Target, the germination protease from Aureimonas: MSRYRIETGTVEGQDWVPGPFHDAINALNDHDAVQAVRETLSQSGFADGWGDHARVLDPERREIARVPLDRSFWEH

Starting antibody Fv, with VH and VL each numbered sequentially: VH: QVQLVQSGAEVKKPGASVKVSCKASGYTFTKDFINWMRQAPGQGLEWMGWIFTSSYATTYADKFQGRVTFTLDTSISTAYMELSRLRSDDTAVYYCARMVREPRILQDYWGQGTLVTVSS VL: DVVMTQSPLSLPVTLGQPASISCRSSQSLLHSDGNTPLHWYLQKPGQSPQLLIYLASNRASGVPDRFSGSGSGTDFTLKISRVEAEDVGVYYCMQTWQFRRTFGQGTKLEIK

Folding the sequences together gives this model.
Amino acid sequence: MSRYRIETGTVEGQDWVPGPFHDAINALNDHDAVQAVRETLSQSGFADGWGDHARVLDPERREIARVPLDRSFWEH
Amino acid sequence: QVQLVQSGAEVKKPGASVKVSCKASGYTFTKDFINWMRQAPGQGLEWMGWIFTSSYATTYADKFQGRVTFTLDTSISTAYMELSRLRSDDTAVYYCARMVREPRILQDYWGQGTLVTVSS
Amino acid sequence: DVVMTQSPLSLPVTLGQPASISCRSSQSLLHSDGNTPLHWYLQKPGQSPQLLIYLASNRASGVPDRFSGSGSGTDFTLKISRVEAEDVGVYYCMQTWQFRRTFGQGTKLEIK
């Protein structure tokens, strides 16, 4: 098990502006962490104050996934 | 019908570990979250964390980080909670639950609870 | 973590009278779609907790219409229009705004 981080924020040009939400997930690998984050966002949604994207960071704090916080993206 | 059935009561000494099982039936045991809570005698509910049933990904409450481990045996639709280095203040009823999540789950399903008593 | 604070912690009521329980979050729980991931539970004596209200105001399956939830942002209220003997127990609010869940301390409702 490795510790992955979830952060929300706003993309401004090439910069990441951190939002107020952050959390952690323990997972066996990158795929499992990202799957759990995607499923949580799909089921629970997100708050206006979180920013315009969520990202998943690996244990070395490298970004391994980024998803838009946009209702049309998550609503099918 | 959806049902969560937990293992029976346990008596442990300080410093030991306990492992509580939670067997699910009546629904597909994937793409879901099993939450673990506890309740000390006369006290309120306390969330311990959850496990995602498709990937074993977990989130633990900060209080339990480093002492609690959630696992699965998906072949028998069973989740497990193991709490180590037990102290007397870990005496509680432990619950597993499939909790409501917008918009997919309209009902909660809780196990019956497992009393764990830690005494010298 | 989002901290949930309930009041009162003890609520003696007379049968047939209304009851009101307050829950406050340490930060806004409002979603962009207008939903509020704030839920109410009842734990009757000797039983597992049961869901009463989800997303601040929706009654769970089988919950009588004398139970209602309201509020948004940081302030939430559970109301019972006419308390019955079967309503005795401990009421909890709980948030799912973040991945972590947190419960309020509980409000013990009892008949006086």
């Amino acid at each position: 098990m490795s510790r992955y981080r979830i952060e929300t924020g706003t993309v401004e040009g090439q910069d990441w502006v951190p939002g107020p939400f952050h959390d952690a997930i323990n997972a066996l690998n990158d795929h499992d962490a990202v799957q759990a984050v995607r499923e949580t966002l799909s089921q629970s949604g997100f708050a206006d104050g979180w920013g315009d994207h969520a990202r998943v960071l690996d244990p070395e704090r490298r970004e391994i996934a980024r998803v838009p916080l946009d209702r049309s993206f998550w609503e099918h | 019908q959806v049902q969560l059935v937990q293992s029976g009561a346990e008596v442990k000494k300080p410093g030991a570990s306990v492992k509580v099982s939670c067997k699910a039936s009546g629904y597909t045991f994937t793409k879901d979250f099993i939450n673990w809570m506890r309740q000390a005698p006369g006290q309120g509910l306390e969330w311990m964390g959850w496990i995602f049933t498709s990937s074993y990904a977990t989130t633990y409450a900060d209080k339990f980080q480093g002492r609690v481990t959630f696992t699965l045996d998906t072949s028998i639709s069973t989740a497990y909670m193991e709490l180590s280095r037990l102290r007397s203040d870990d005496t509680a009823v432990y619950y597993c639950a499939r909790m409501v999540r917008e918009p997919r789950i309209l009902q909660d399903y809780w196990g019956q609870g497992t009393l764990v008593t830690v005494s010298s | 973590d989002v901290v949930m604070t309930q009041s009162p912690l003890s609520l003696p009521v007379t049968l047939g009278q209304p009851a009101s329980i307050s829950c406050r979050s340490s930060q806004s729980l409002l979603h962009s779609d207008g939903n509020t991931p704030l839920h109410w539970y009842l734990q009757k004596p000797g039983q597992s907790p049961q869901l009463l209200i989800y997303l601040a105001s929706n009654r769970a399956s089988g919950v009588p219409d004398r139970f209602s939830g309201s509020g948004s942002g940081t302030d939430f209220t559970l109301k019972i229009s006419r308390v019955e003997a079967e309503d005795v127990g401990v009421y909890y609010c709980m948030q799912t705004w973040q991945f972590r869940r947190t419960f309020g301390q509980g409000t013990k409702l009892e008949i006086k």

All structures and effects on binding described here were predicted by a model, and none was measured in a laboratory.

## Mutant 1

VH E102→S / VL R100→Y, in CDR-H3 and CDR-L3, left predicted affinity about the same. VH E102 had only grazed target Q43 and S44, whereas the serine hydrogen-bonded to the Q43 backbone. The tyrosine gave up the arginine's salt bridge to target D23, and VL D33 lost contact with target R71. Gains and losses may have cancelled, and the starting antibody remained the working design.

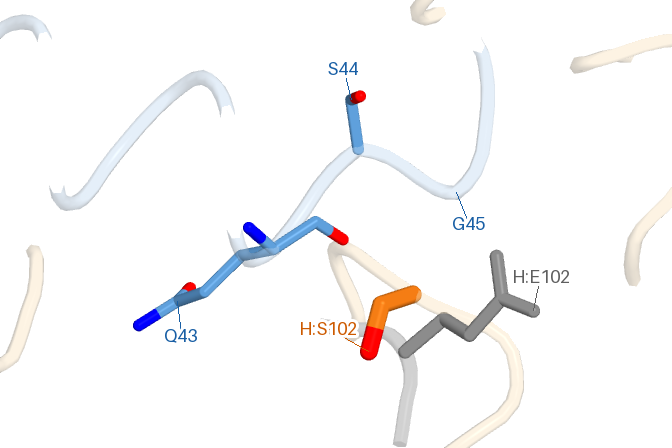
VH E102→S beside target Q43, S44 and G45, with the old side chain gray, the new one orange and target residues blue. Here and below, any dashes link polar atoms that lie close in one sampled model; the text goes by what most predictions agree on, which may be fewer bonds.

## Mutant 2

With VH A57→Q / VH R101→T, in CDR-H2 and CDR-H3, predicted affinity fell sharply. The alanine had sat close to target I25, N26, A27, D32 and A36, and the arginine had hydrogen-bonded to target Q43 and S44. The mutant could not be placed reliably on the target, so crowding by glutamine and loss of the arginine's bonds were only possible causes. Both mutations were discarded.

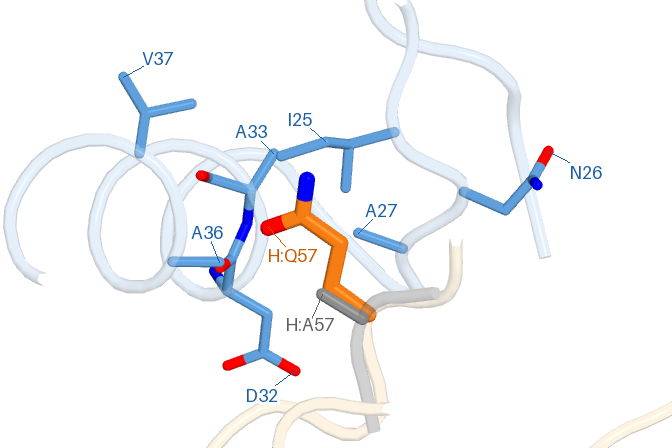
VH A57→Q laid onto the earlier pose, near target I25, N26, A27 and A36.

## Mutant 3

The CDR-H3 mutant VH P103→Y was predicted to bind more tightly and became the working design. Proline had brushed target Q43, and tyrosine made no consistent target contact. Nearby, VH R101 exchanged a hydrogen bond to target S44 for one to the Q43 backbone. Direct contacts did not explain the gain, although removing proline's backbone constraint may have let the loop settle differently.

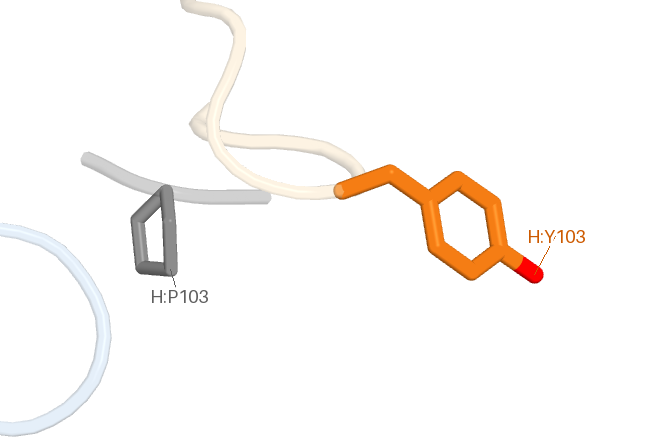
VH P103→Y, with the old binder laid onto the new pose and no target residue near enough to draw.

## Mutant 4

VH F33→N / VL S32→A, in CDR-H1 and CDR-L1, made little difference to predicted affinity and was not kept. The phenylalanine had lain against target helix residues E39, T40 and Q43, while asparagine offered a hydrogen bond to Q43. The alanine still touched target F46 but lacked the serine's hydrogen bonds to it. CDR-H2 contacts also shifted, including a new bond from VH S54 to target E39, which perhaps offset the lost packing.

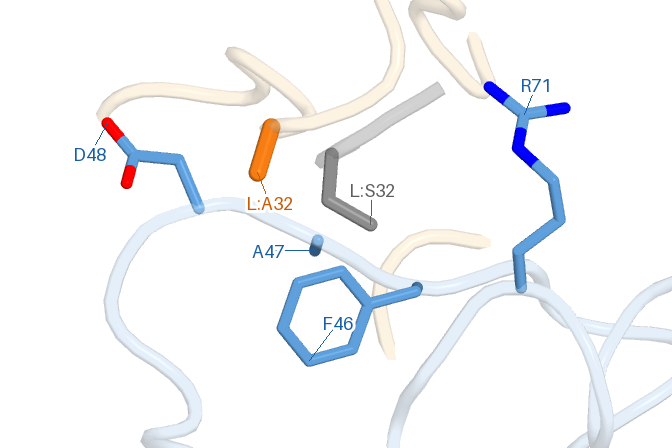
VL S32→A beside target F46, A47, D48 and R71.

## Mutant 5

Predicted affinity held steady with VH R101→L / VL H31→I, in CDR-H3 and CDR-L1. Leucine rested against target Q43 in place of the arginine's hydrogen bond. The histidine had bonded to the backbone of target S44 and covered G45, F46 and A47, but isoleucine, whose side chain cannot hydrogen-bond, kept only the F46 contact. Nonpolar packing apparently sufficed in this combination, and the working design was unchanged.

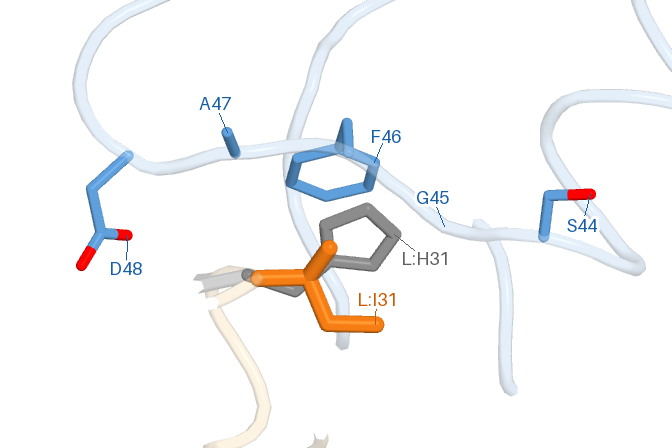
VL H31→I against the target segment from S44 to D48.

## Mutant 6

VL S32→T / VL R100→S, in CDR-L1 and CDR-L3, was predicted to bind about as tightly as the working design and was set aside. Threonine retained contact with target D48 but lost the bonds to F46. Removing the arginine cost the salt bridge to target D23, but also removed a positive charge near target R3, and the VL F99 backbone gained a bond to D23. As in mutant 1, the salt bridge appeared replaceable.

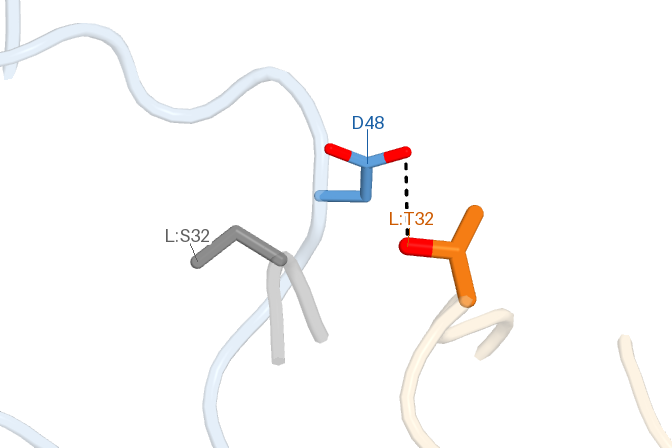
VL S32→T near target D48, with the old binder laid onto the new pose.

## Mutant 7

The adjacent CDR-L3 mutations VL F99→Y / VL R100→W caused a large fall in predicted affinity and were rejected. The phenylalanine had occupied a mostly hydrophobic patch formed by target I6, F21, V37, T40 and L41, while the arginine paired with target D23. No dependable complex emerged. Burying a tyrosine hydroxyl without a partner could have been costly, but the bulky tryptophan might also have interfered.

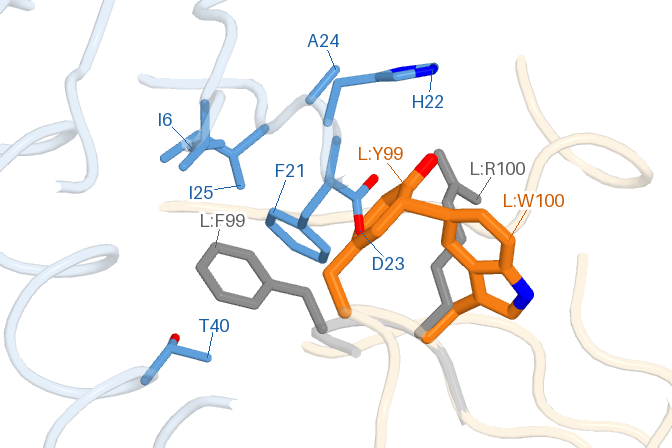
VL F99→Y / VL R100→W laid onto the earlier pose, near target I6, F21, D23 and T40.

## Mutant 8

VH T58→S / VL S32→V, in CDR-H2 and CDR-L1, had no clear effect on predicted affinity and was not carried forward. The new serine preserved the backbone pairing with target strand residue N26, though the threonine's additional bond disappeared. Valine touched target F46 and D48 without the old hydrogen bonds to F46. Main-chain pairing needs no particular side chain, which may explain why the conservative VH change was tolerated.

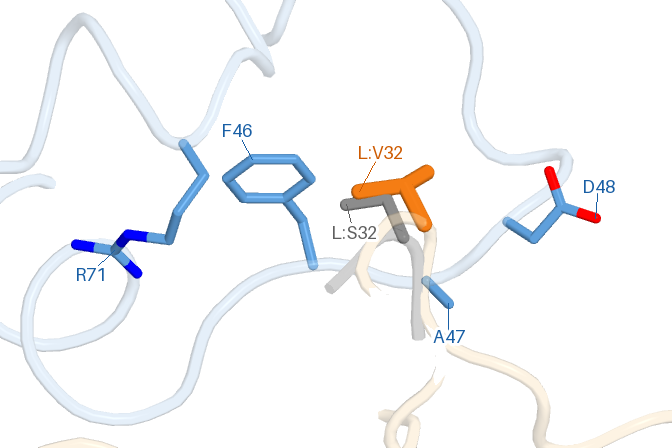
VL S32→V beside target F46, A47, D48 and R71.

## Mutant 9

Predicted affinity rose with VH F52→L / VH R101→L, in CDR-H2 and CDR-H3, and both entered the working design. VH L52 kept the ring's contacts with target A36 and E39 but not Q35, while VH L101 only skimmed target Q43, to which arginine had bonded. New hydrogen bonds joined VH S54 to target E39 and the VH T58 backbone to target N26. A smaller residue may have seated CDR-H2 better against the helix, although neither mutation was tested alone.

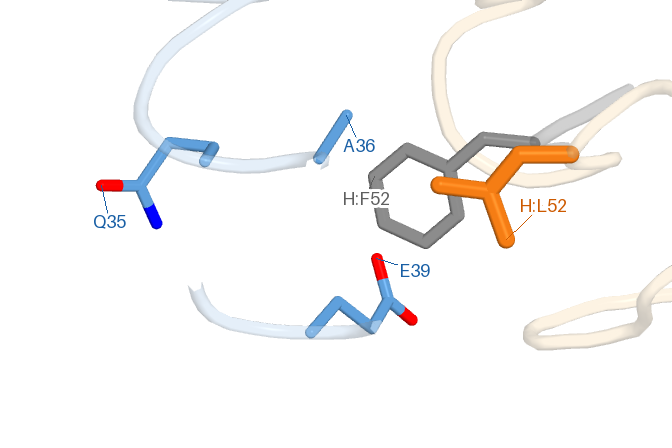
VH F52→L against target Q35, A36 and E39.

## Mutant 10

The mutant VH T58→I / VL F99→R, altered in CDR-H2 and CDR-L3, was predicted to bind far more weakly and was dropped. Its position on the target was uncertain. Isoleucine lacked the hydroxyl that threonine could offer target N26, and arginine put a charge where phenylalanine had met target I6, F21 and L41. Together with mutant 7, this suggested a need for a nonpolar residue at VL 99, without isolating it.

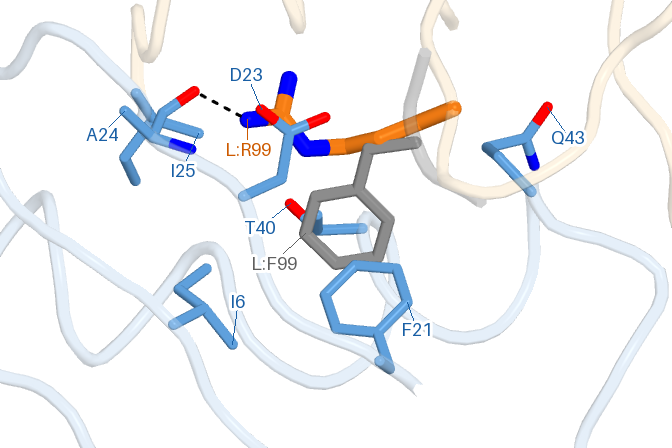
VL F99→R among target I6, F21, D23, I25 and T40.

## Mutant 11

VH L52→Y / VL S32→R, in CDR-H2 and CDR-L1, lowered predicted affinity greatly, so the working design stood. Tyrosine regained contact with target Q35, but the bond from VH S54 to target E39 vanished. Arginine traded the serine's bond to target D48 for bonds to the backbones of F46, G51 and L69. These added contacts did not account for the fall; the larger ring may have unsettled CDR-H2.

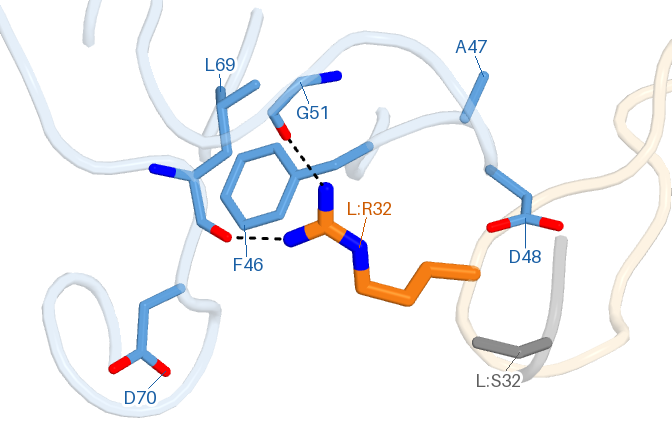
VL S32→R near target F46, D48, G51 and L69.

## Mutant 12

Predicted affinity fell steeply with VH S54→D / VH V100→Y, in CDR-H2 and CDR-H3, and neither was retained. The serine had hydrogen-bonded to target E39, and the valine had lain at the edge of target Q43. With no reliable structure for the mutant, the explanation remained an inference: aspartate would face another negative charge, and tyrosine might not fit the valine's space.

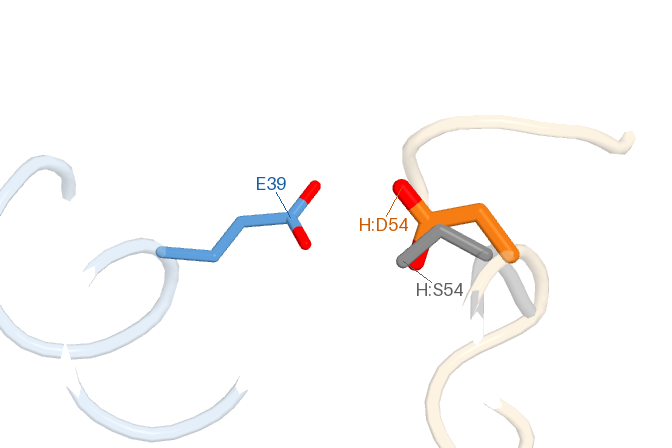
VH S54→D laid onto the earlier pose, beside target E39.

## Mutant 13

With VH S55→V / VL S32→Y, in CDR-H2 and CDR-L1, the antibody was predicted to bind more tightly, and it became the working design. VH S55 had touched only target D32, whereas valine also reached Q35 and A36 along the helix. Neighbouring VH Y56 gained contacts with target M1 and L28. VL Y32 gave up the serine's bond to target D48 and lay against R71 and W74. Broader packing at either site could have supplied the gain.

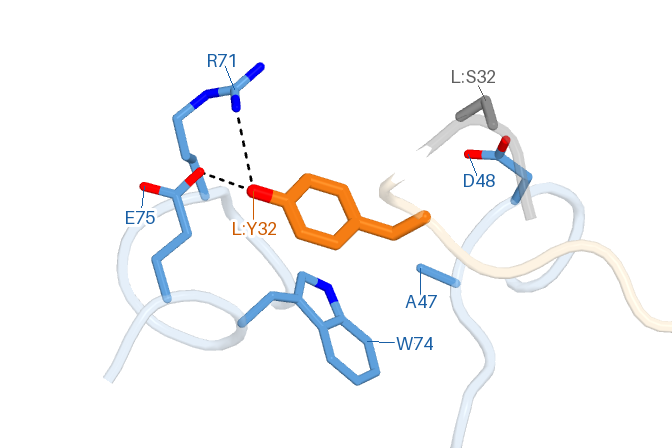
VL S32→Y near target D48, R71, W74 and E75, with the old binder laid onto the new pose.

## Mutant 14

VH A57→Y / VH V100→S, in CDR-H2 and CDR-H3, was predicted to bind much more weakly and was discarded. The alanine had made glancing contact with target I25, N26 and A36, and the valine with target Q43. No trustworthy pose was found. As in mutant 2, a larger residue at VH 57 may have lacked room, although both mutants that replaced VH V100 had also fared badly.

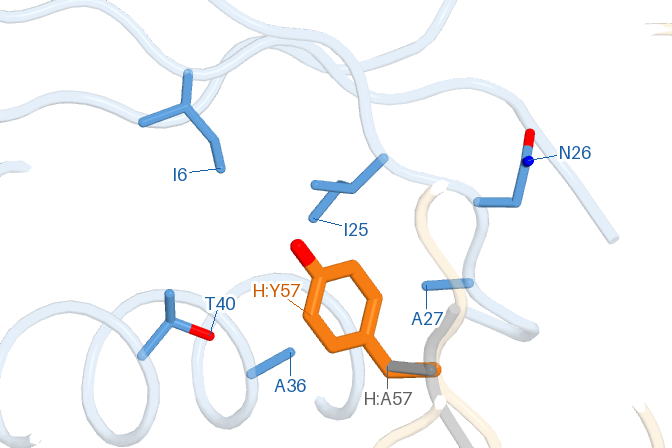
VH A57→Y among target I25, N26, A27, A36 and T40.

## Mutant 15

Predicted affinity fell with VH L52→Y / VH L101→N, in CDR-H2 and CDR-H3, so both leucines stayed. Asparagine made no lasting contact where the leucine backbone had bonded to target Q43. Tyrosine again reached target Q35, while VH S54 switched its bond from target E39 to Q35 and VH V55 lost target A36. The resemblance to mutant 11 strengthened the inference that a ring at VH 52 displaced its neighbours.

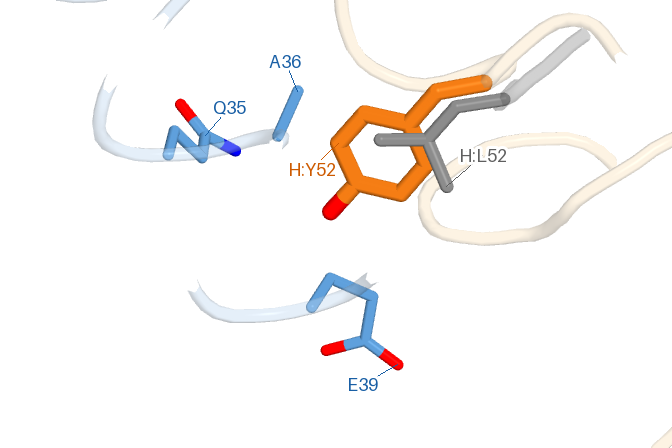
VH L52→Y against target Q35, A36 and E39.

## Mutant 16

The single CDR-L1 mutation VL Y32→N left predicted affinity essentially unchanged, and tyrosine was retained. Asparagine exchanged the packing against target R71 and W74 for contact and backbone pairing with target F46. The ring was therefore dispensable. This pointed toward VH S55→V as the source of the gain in mutant 13, unless asparagine and tyrosine each improved on serine.

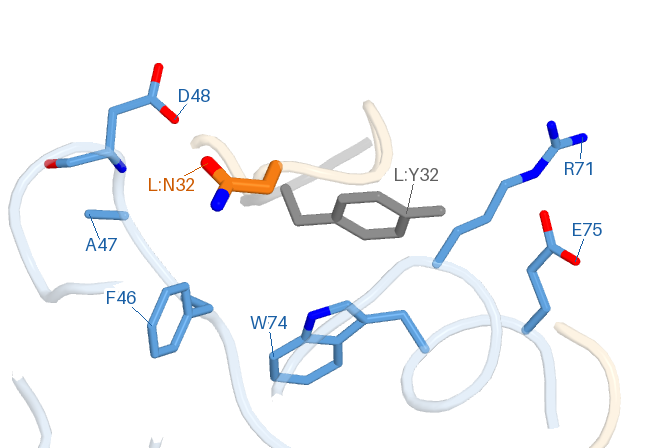
VL Y32→N near target F46, D48, R71 and W74.

## Mutant 17

VL P37→R / VL W97→S, in CDR-L1 and CDR-L3, raised predicted affinity and was adopted. Proline had scarcely reached target G45, but arginine hydrogen-bonded to the backbones of target Q43 and S44, at a helix end where exposed carbonyls suit a positive donor. Serine surrendered most of the tryptophan's packing against target G45, F46 and W50, while VL Q98 gained contact with target F21. Removing the large ring may have made room for arginine, so the mutations possibly acted together.

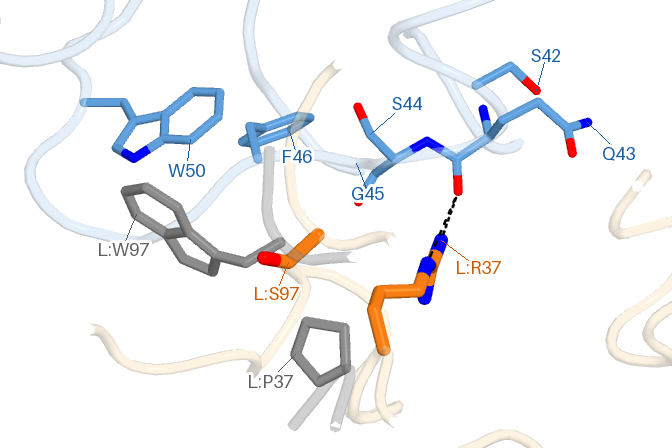
VL P37→R / VL W97→S beside target Q43, S44, G45, F46 and W50.

## The final design and the target's preferences

Mutant 17 was the best design, with a confidently modelled interface and a predicted affinity far above that of the starting antibody. It carried VH F52→L / S55→V / R101→L / P103→Y and VL S32→Y / P37→R / W97→S.

Final sequence: VH: QVQLVQSGAEVKKPGASVKVSCKASGYTFTKDFINWMRQAPGQGLEWMGWILTSVYATTYADKFQGRVTFTLDTSISTAYMELSRLRSDDTAVYYCARMVLEYRILQDYWGQGTLVTVSS VL: DVVMTQSPLSLPVTLGQPASISCRSSQSLLHYDGNTRLHWYLQKPGQSPQLLIYLASNRASGVPDRFSGSGSGTDFTLKISRVEAEDVGVYYCMQTSQFRRTFGQGTKLEIK

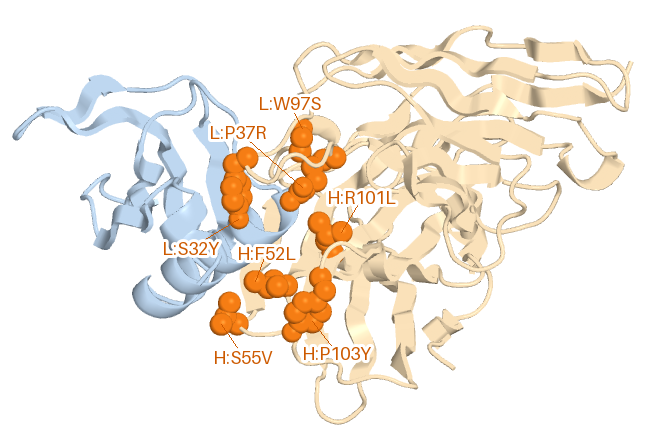
The final complex, with the target pale blue, the binder pale orange and side chains that differ from the start as orange spheres.

On the VH side, the predictions favored moderately sized nonpolar residues, L52 and V55, against the target helix from D32 to E39, with a small hydrogen-bond donor, VH S54, facing target E39. Aromatic VH F33, W50 and Y56 supplied further packing, and VH T58 and T59 hydrogen-bonded to the target strand at N26 and A24. Tyrosine was preferred to proline at VH 103, the only gain traced to a single mutation.

On the VL side, the predictions favored F99 in the hydrophobic patch around target I6, F21 and L41, and VL R37, paired with a small residue at VL 97, bonding to the backbones of target Q43 and S44. VL H31 and Y32 covered the target loop at G45 and F46, although VL 32 accepted several uncharged residues. The salt bridge from VL R100 to target D23 appeared optional.

The changes to avoid, each seen only within a double mutant, were larger residues at VH 57, tyrosine at VH 52, a negative charge at VH 54, replacement of VH V100, and a hydroxyl or charge at VL 99. Arginine at VL 32, tryptophan at VL 100, isoleucine at VH 58 and small polar residues at VH 101 accompanied those predicted losses and could not be cleared of a share in them.